The target is the Act minimal PKS acyl carrier protein from Actinomycetes.

Target sequence: MAVITLHDLAGVLTECAGADEDVVLTSESLDVTFTDLGYDSLALLETAATVQQRYGVTLSDDEVSEITTPREFLDLVNQSAVQAA

Starting nanobody, numbered sequentially: DVQLVESGGGLVHPGGSLRLSCAASGRTFSLSMMGWFRQAPGKDREFVAAIGWTLGRTYYADSVQGRFTISRDNDKNSVYLQMNSLKPEDTAVYYCAALVMEVDDDLVHYEFYWGRGTQVTVSS

Modelled complex:
């Protein structure tokens, strides 16, 4: 069961950050903070909301506030979908 | 490539307790979640409990909430399920499961790995 991939996350981030594709998410980006990748907190909040709506997952505000890296985001989203399966 | 080995299953009376263990080995540095599913005879496999590997969040099926406790030991790549107040309805094969982030040629995706299962029988 794969709910969302790094490619999917990159797509949503691009949509929420204004369609600039200057930052590419790769396996080397997984542990780099979103701030260091060039995304502000507003972009992250919008991305989290979009992922919840688009992929049918529910993330609490507390869970979203703990996310700092793409790995943590992907883990949280894919972990939350296990219950819904 | 992750291998999962369960232990701790057995036969107990109603109201009894068992503790299941599952150890992951192989490429475990990208573990995302470990947990337990179960399958009773004639029924579909169902979620029991899981714990997130990085943030430690726990998830329980309603049918076991308050009776089962999942925990982890990140240093041993192991997850444990303490099952208390066992009922005949808990009789099933319990499967350890792991969700692992996989990287192939810079593509990141998630894979499930499954153990062989361990029998839990609650008999009056």
């Amino acid at each position: 069961m794969a709910v969302i991939t790094l490619h999917d996350l990159a797509g949503v981030l691009t949509e929420c950050a204004g369609a600039d594709e200057d930052v590419v998410l790769t396996s080397e980006s997984l542990d780099v903070t979103f701030t260091d990748l060039g995304y502000d907190s507003l972009a992250l909040l919008e991305t989290a909301a979009t992922v919840q709506q688009r992929y049918g997952v529910t993330l609490s505000d507390d869970e979203v506030s703990e996310i700092t890296t793409p790995r943590e985001f992907l883990d949280l989203v894919n972990q939350s979908a296990v219950q819904a399966a | 490539d992750v291998q999962l080995v369960e232990s701790g299953g057995g036969l107990v009376h109603p109201g009894g307790s068992l503790r299941l263990s599952c150890a992951a080995s192989g490429r475990t540095f990208s573990l995302s979640m470990m947990g337990w599913f179960r399958q009773a005879p004639g029924k579909d496999r169902e979620f029991v409990a899981a714990i997130g590997w990085t943030l430690g969040r726990t998830y329980y099926a309603d049918s076991v909430q308050g009776r089962f406790t999942i925990s982890r030991d990140n240093d041993k790549n192991s997850v444990y399920l303490q099952m208390n107040s066992l009922k005949p309805e808990d009789t099933a094969v319990y499967y350890c499961a792991a969700l692992v982030m996989e990287v192939d040629d810079d593509l990141v995706h998630y894979e499930f790995y499954w153990g062989r299962g361990t029998q839990v029988t609650v008999s009056s």

All structures and binding outcomes here are computed, and none has been tested by experiment.

## Variant 1

Problem: The binder's Gly52, in CDR2, grazes the target's Gln79. Does changing glycine 52 to serine give predicted binding at least as good as the start's?

Solution: Yes, it roughly matches it. Ser52 finds no steady partner. Gln79 gains packing from the binder's Tyr59 but loses a backbone hydrogen bond from its Ser32. The start remains the running best.

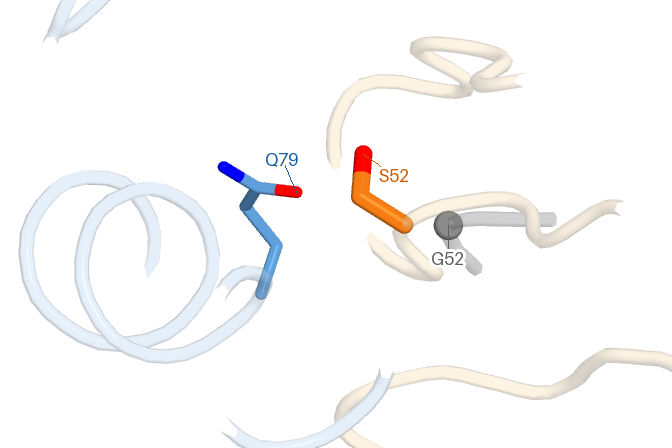
Glycine 52 to serine near Gln79, with the old side chain gray, the new one orange and the target blue. These views use one predicted model apiece and draw its polar contacts as dashes; the description keeps to bonds found in a majority of the models.

## Variant 2

Problem: In CDR3, Asp106 hydrogen-bonds to the target's Ser27, and Phe112 packs against its Met1 and Val82. Say whether aspartate 106 to phenylalanine with phenylalanine 112 to glycine raises predicted binding.

Solution: It doesn't; it lowers it, and no reliable pose emerges. Losing either the polar or the hydrophobic contact could be responsible.

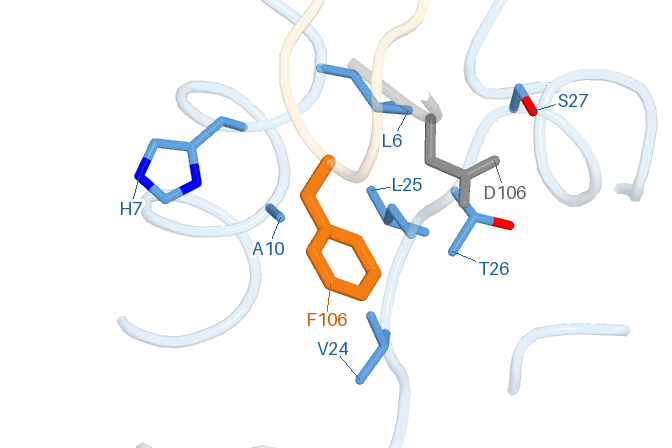
Aspartate 106 to phenylalanine, overlaid on the earlier pose near the target's Thr26 and Ser27.

## Variant 3

Problem: Arg57, in CDR2, forms salt bridges with the target's Glu63 and Glu66. Tyr110, in CDR3, packs against the target's Leu74 and Asn78 and hydrogen-bonds to Asp75's side chain and backbone. Could arginine 57 to lysine with tyrosine 110 to lysine cost the binder some grip?

Solution: Yes, the predicted grip loosens, and the pose is uncertain. Lysine keeps the charge at 57 but cannot mimic a ring at 110, making that edit the likelier suspect.

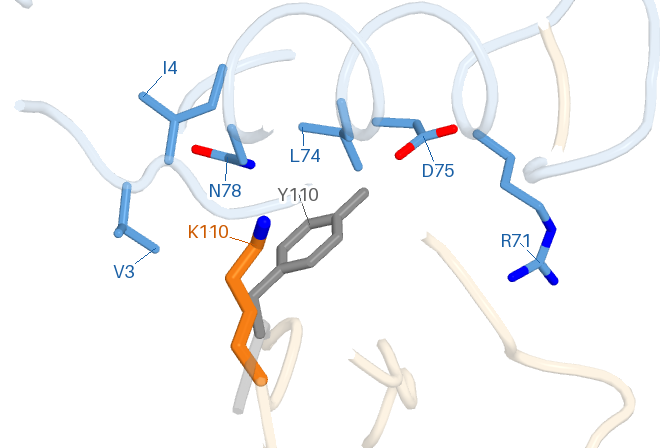
Tyrosine 110 to lysine near the target's Leu74, Asp75 and Asn78.

## Variant 4

Problem: Tyr110 touches the target's Leu74, Asp75 and Asn78. Does tyrosine 110 to leucine alone at least equal the running best?

Solution: No, predicted binding falls short, with no dependable pose. Hydrophobic bulk seems insufficient: leucine lacks both the flat ring and the hydroxyl.

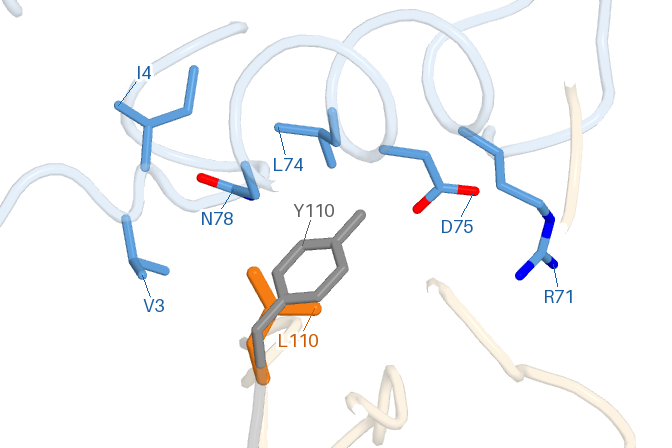
Tyrosine 110 to leucine near the target's Leu74, Asp75 and Asn78.

## Variant 5

Problem: Arg57 pairs with the target's Glu63 and Glu66, and Tyr110 bonds to its Asp75. Does arginine 57 to glutamate with tyrosine 110 to aspartate raise predicted binding?

Solution: It lowers it, and the binder cannot be placed reliably. Both edits put negative charge near acidic target residues, so repulsion may compound the lost contacts.

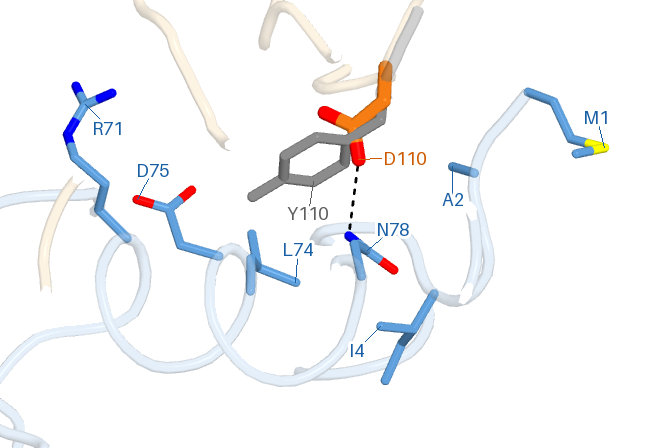
Tyrosine 110 to aspartate near the target's Arg71, Leu74 and Asp75.

## Variant 6

Problem: Phe112 rests against the target's Met1 and Val82. Could phenylalanine 112 to glycine alone weaken the hold?

Solution: Yes, the modelled hold weakens and the pose becomes doubtful. Glycine probably leaves a hydrophobic gap and a floppier loop. This edit could by itself explain variant 2.

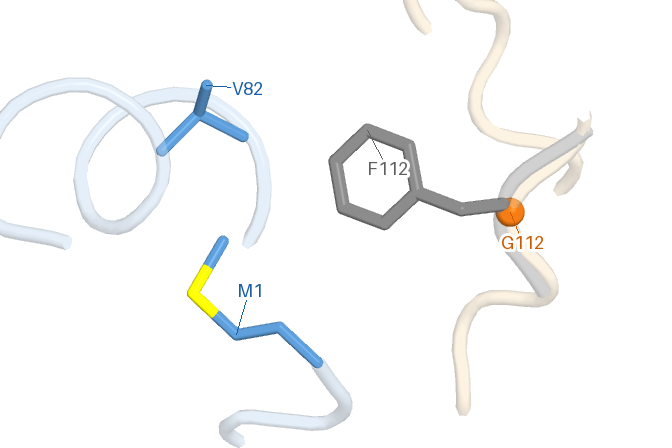
Phenylalanine 112 to glycine, overlaid on the earlier pose beside the target's Met1 and Val82.

## Variant 7

Problem: In CDR2, Gly52 grazes the target's Gln79 and Tyr59 packs against its Gln83. Does glycine 52 to glutamine with tyrosine 59 to leucine keep up with the running best?

Solution: Yes, predicted binding is about level. Gln52 hydrogen-bonds to Gln79, while Leu59 only brushes Gln83. Gain and loss may cancel, and neither edit is kept.

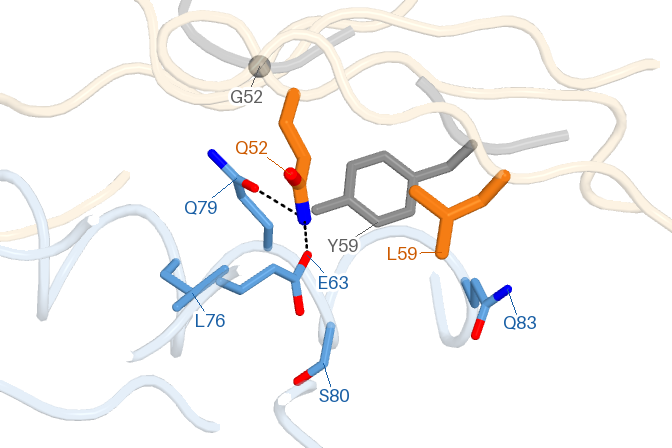
Tyrosine 59 to leucine and glycine 52 to glutamine near the target's Gln79 and Gln83.

## Variant 8

Problem: Tyr59 lies against the target's Gln83, and Tyr110 against its Leu74 and Asn78, bonding to Asp75. Say whether tyrosine 59 to arginine with tyrosine 110 to asparagine raises predicted binding.

Solution: It doesn't; binding drops, with no trustworthy pose. Asparagine can hydrogen-bond but probably lacks tyrosine's reach and packing surface. Arg59's share is unknown.

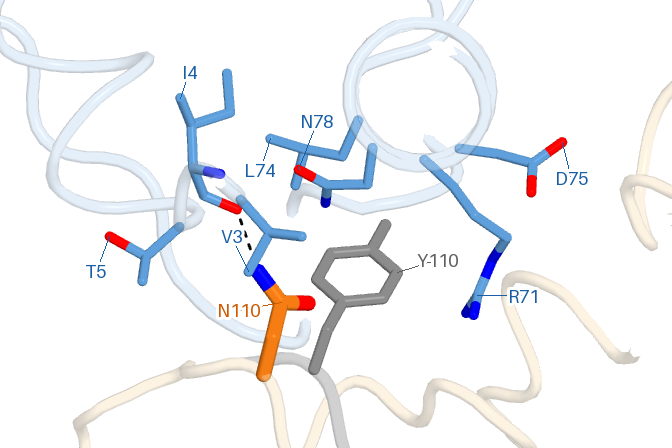
Tyrosine 110 to asparagine near the target's Leu74, Asp75 and Asn78.

## Variant 9

Problem: Ser30, in CDR1, skims the target's Arg71, and Leu107, in CDR3, has no steady target contact. Could serine 30 to asparagine with leucine 107 to aspartate loosen the grip?

Solution: No, the predicted grip tightens. Asn30 still only skims Arg71, but Asp107 hydrogen-bonds to the target's Thr5 and the backbone of Leu6 and His7, and packs against His7. The binder's Val108 gains a backbone-to-backbone bond with Leu6, while its Met101 loses the target's Leu74. A carboxylate suits backbone NH groups at a helix's start, which may explain the gain, though the edits are not separated. Both enter the running best.

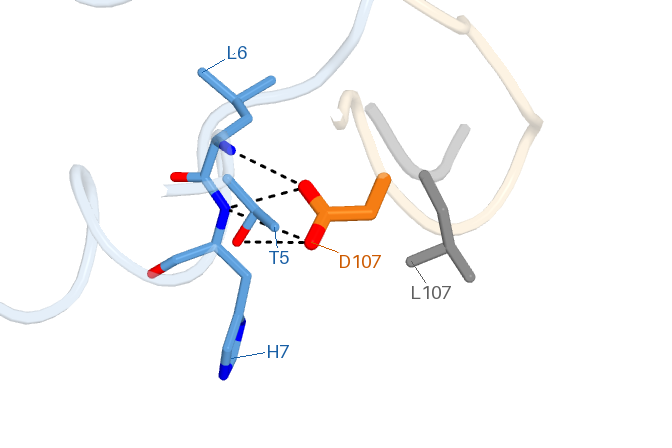
Leucine 107 to aspartate beside the target's Thr5, Leu6 and His7.

## Variant 10

Problem: Phe112 packs against the target's Met1 and Val82. Is phenylalanine 112 to leucine at least as good as the running best?

Solution: Yes, it is predicted to surpass it, and the edit is kept. Leu112 holds both contacts. The binder's Leu99 replaces its Phe47 against Val82, and Tyr59 gains packing and a hydrogen bond with the target's Glu63. A smaller hydrophobic group may let the surfaces settle together without the gap glycine would leave.

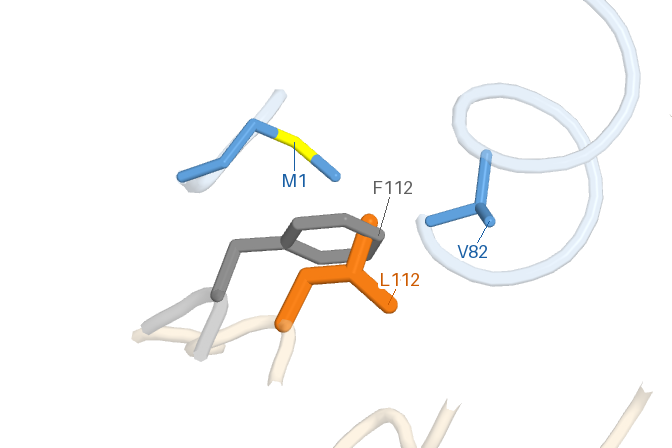
Phenylalanine 112 to leucine beside the target's Met1 and Val82.

## Variant 11

Problem: Glu111, in CDR3, just brushes the target's Met1. Does glutamate 111 to serine raise predicted binding?

Solution: It doesn't; binding is essentially flat. Serine makes equally faint contact, suggesting this position contributes little. Glu111 stays.

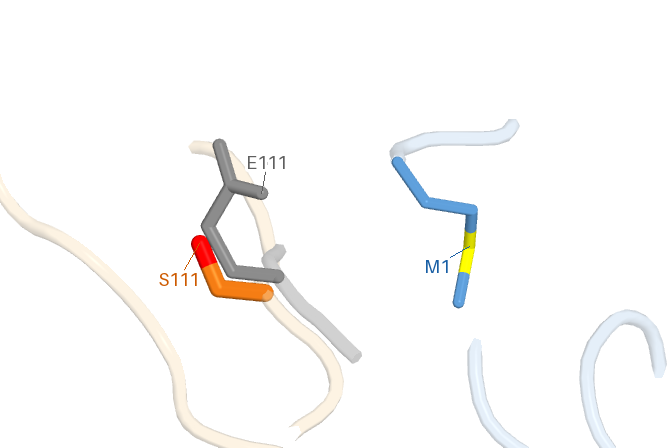
Glutamate 111 to serine near the target's Met1.

## Variant 12

Problem: Neither Glu102 nor Asp105, both in CDR3, touches the target steadily. Could glutamate 102 to isoleucine with aspartate 105 to glycine cost some grip?

Solution: No, the computed grip tightens, and both edits are carried forward. Ile102 has no steady partner, but Gly105's backbone hydrogen-bonds to the target's Ser27. The binder's Asp106 now packs against the target's Thr26, while Asp107 loses its bond to Thr5. Glycine's flexibility may help, as may shedding two negative charges near an acidic target.

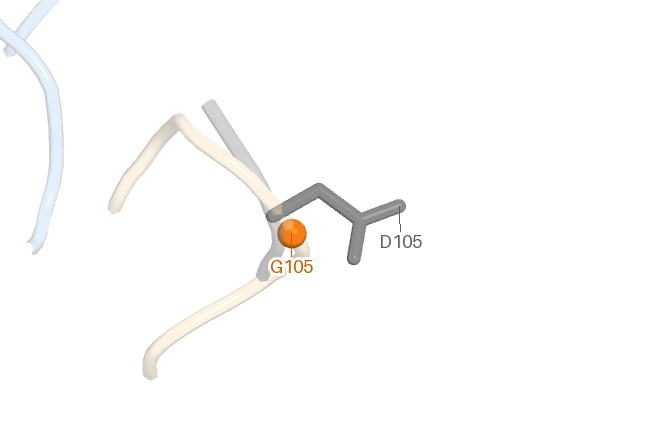
Aspartate 105 to glycine, with no target residue close enough to be drawn.

## Variant 13

Problem: Tyr110 packs against the target's Leu74, Asp75 and Asn78 and hydrogen-bonds to Asp75, while Leu112 touches its Val82. Does tyrosine 110 to phenylalanine with leucine 112 to phenylalanine at least match the running best?

Solution: No, predicted binding falls far short. Phe110 keeps the packing and adds the target's Val3, but loses both hydrogen bonds. Phe112 still meets Val82. The binder's Tyr59 and Asp106 stop packing against Glu63 and Thr26, respectively. The missing hydroxyl probably matters, but variant 10's gain is also undone.

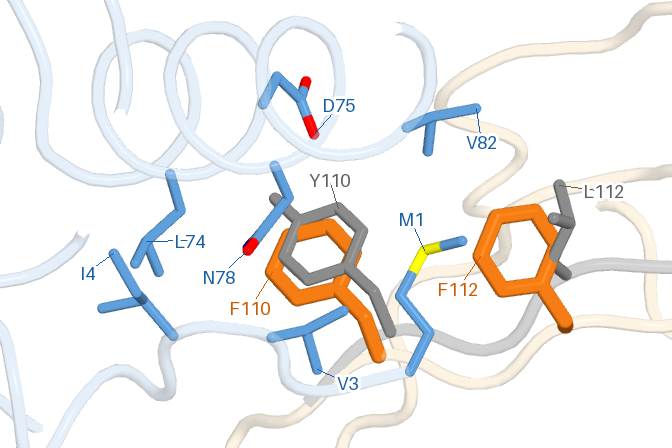
Tyrosine 110 and leucine 112, each to phenylalanine, near the target's Asp75, Asn78 and Val82.

## Variant 14

Problem: Met33, in CDR1, packs against the target's Gln79 and Val82, and Met101, in CDR3, against its Leu30 and Arg71. Say whether methionine 33 to glutamine with methionine 101 to aspartate raises predicted binding.

Solution: It lowers it sharply, leaving no reliable pose. Both edits put polar groups against hydrophobic surface, which probably outweighs any attraction between Asp101 and Arg71.

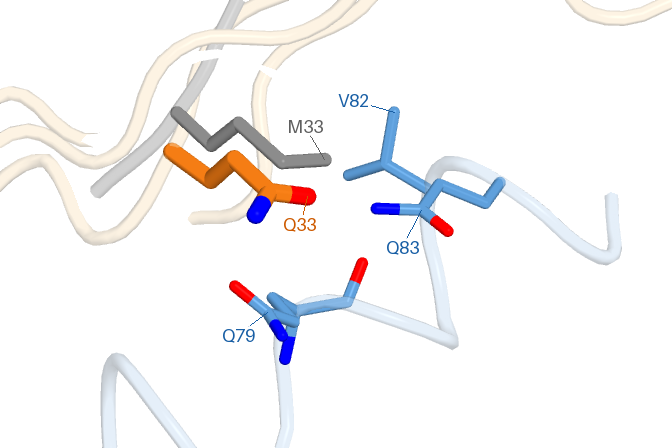
Methionine 33 to glutamine near the target's Gln79, Val82 and Gln83.

## Variant 15

Problem: Val108, in CDR3, packs against the target's Leu6 and Leu30 and shares a backbone hydrogen bond with Leu6. Could valine 108 to tryptophan loosen the grip?

Solution: Yes, the predicted grip loosens greatly, and the pose is unresolved. The large indole probably cannot fit where valine sits and may disrupt the backbone bond.

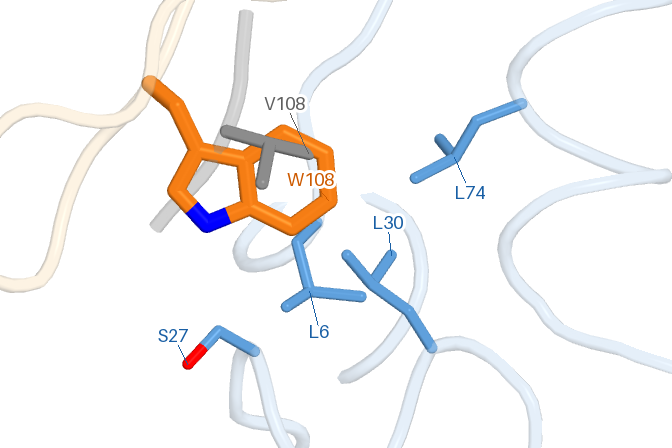
Valine 108 to tryptophan near the target's Leu6 and Leu30.

## Variant 16

Problem: Met33 rests on the target's Gln79 and Val82. Does methionine 33 to leucine hold its own against the running best?

Solution: Yes, predicted binding is about equal. Leucine keeps both contacts, though the binder's Tyr59 stops packing against the target's Glu63. A similarly sized hydrophobic residue seems to suffice. Met33 stays.

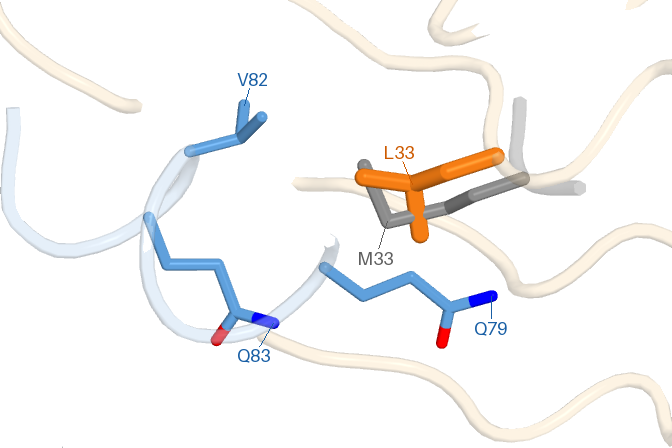
Methionine 33 to leucine near the target's Gln79 and Val82.

## Variant 17

Problem: Ser32, in CDR1, hydrogen-bonds to the target's Asp75 and Gln79. Arg57 now bonds to the backbone of the target's Asp62, packs against Asp62 and Glu63, and forms a salt bridge with Glu66. Does serine 32 to asparagine with arginine 57 to asparagine raise predicted binding?

Solution: No, it lowers it greatly. Asn32 keeps serine's bonds and adds packing. Asn57 leaves the acidic patch and bonds to Gln79, as does the binder's Tyr59. The target's Arg71 loses Met101's packing and a hydrogen bond that the binder's Asn30 makes in the running best. The lost salt bridge is a plausible cause, though crowding at 32 could contribute.

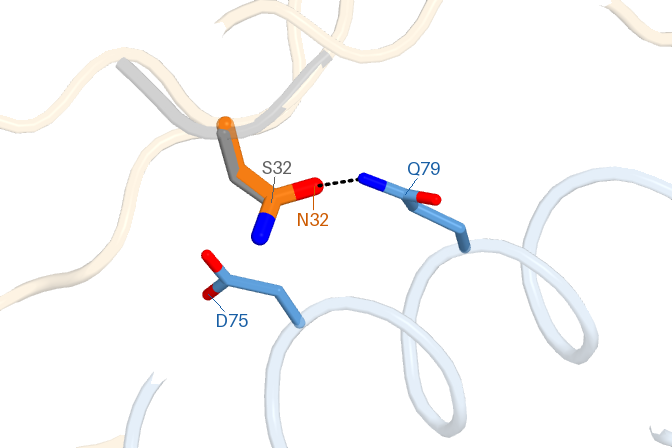
Serine 32 to asparagine beside the target's Asp75 and Gln79.

## Variant 18

Problem: Ser32 bonds to the target's Asp75 and Gln79, while Tyr110 bonds to Asp75 and packs along that helix. Could serine 32 to threonine with tyrosine 110 to phenylalanine weaken the hold?

Solution: Yes, the modelled hold is far weaker. Thr32 preserves the bonds and adds packing against Asp75. Phe110 packs as before but forms no hydrogen bonds. With variant 13, this points to the tyrosine hydroxyl, although neither variant isolates it.

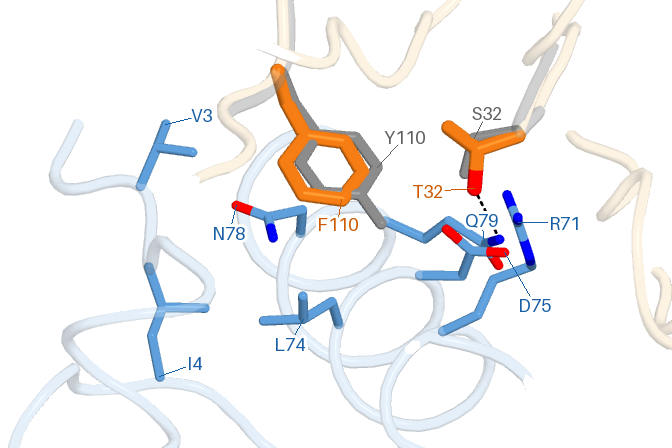
Tyrosine 110 to phenylalanine and serine 32 to threonine near the target's Asp75, Asn78 and Gln79.

## Variant 19

Problem: Val103, in CDR3, now only grazes the target's Ser27. Is valine 103 to aspartate at least as good as the running best?

Solution: Yes, the prediction is roughly level. Asp103 hydrogen-bonds to Ser27, and the binder's Asp107 regains the target's Thr5. However, three contacts go: the binder's Gly105 with Ser27, Asn30 with Arg71, and Arg57's packing against Asp62. The exchange appears to balance, and Val103 stays.

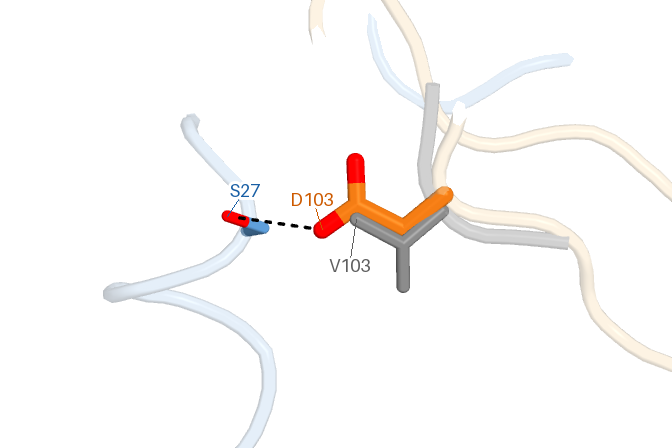
Valine 103 to aspartate beside the target's Ser27.

## What the target wants

The best design overall is variant 12, carrying serine 30 to asparagine, glutamate 102 to isoleucine, aspartate 105 to glycine, leucine 107 to aspartate and phenylalanine 112 to leucine. It is predicted to bind far better than the start, with moderate confidence in its interface.

Final sequence: DVQLVESGGGLVHPGGSLRLSCAASGRTFNLSMMGWFRQAPGKDREFVAAIGWTLGRTYYADSVQGRFTISRDNDKNSVYLQMNSLKPEDTAVYYCAALVMIVDGDDVHYELYWGRGTQVTVSS

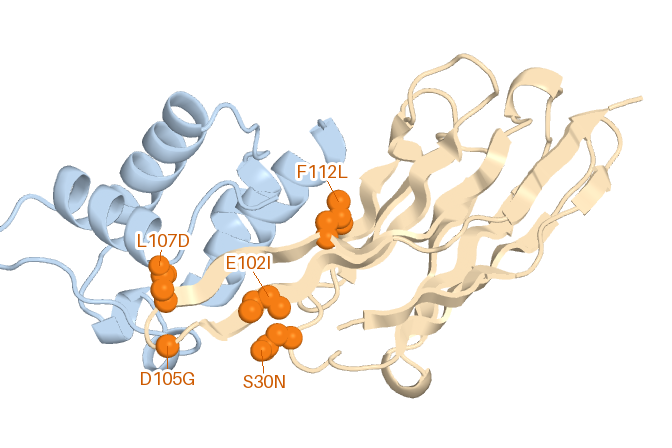
The final complex, with the target pale blue, the binder pale orange and the changed side chains as orange spheres.

The predictions favor a binder built around the target's helix from Arg71 to Gln83. Tyrosine at 110 supplies both a ring and hydrogen bonds to Asp75, and every variant replacing it fares worse. Ser32 bonds to Asp75 and Gln79, and Arg57 serves the acidic patch at Asp62, Glu63 and Glu66, though neither is changed alone.

They also favor hydrophobic side chains of moderate size: leucine at 112 and methionine or leucine at 33 against the target's Val82, valine at 108 against its Leu6 and Leu30, and methionine at 101 against Leu30 and Arg71. Asp107 and Gly105 each arrive in a favorable pair, though Asp107 is not among the final model's main contacts.

The edits to avoid, by these predictions, are glycine at 112, tryptophan at 108, loss of Tyr110 and, less certainly, loss of the positive charge at 57 or polar replacements at 33 and 101.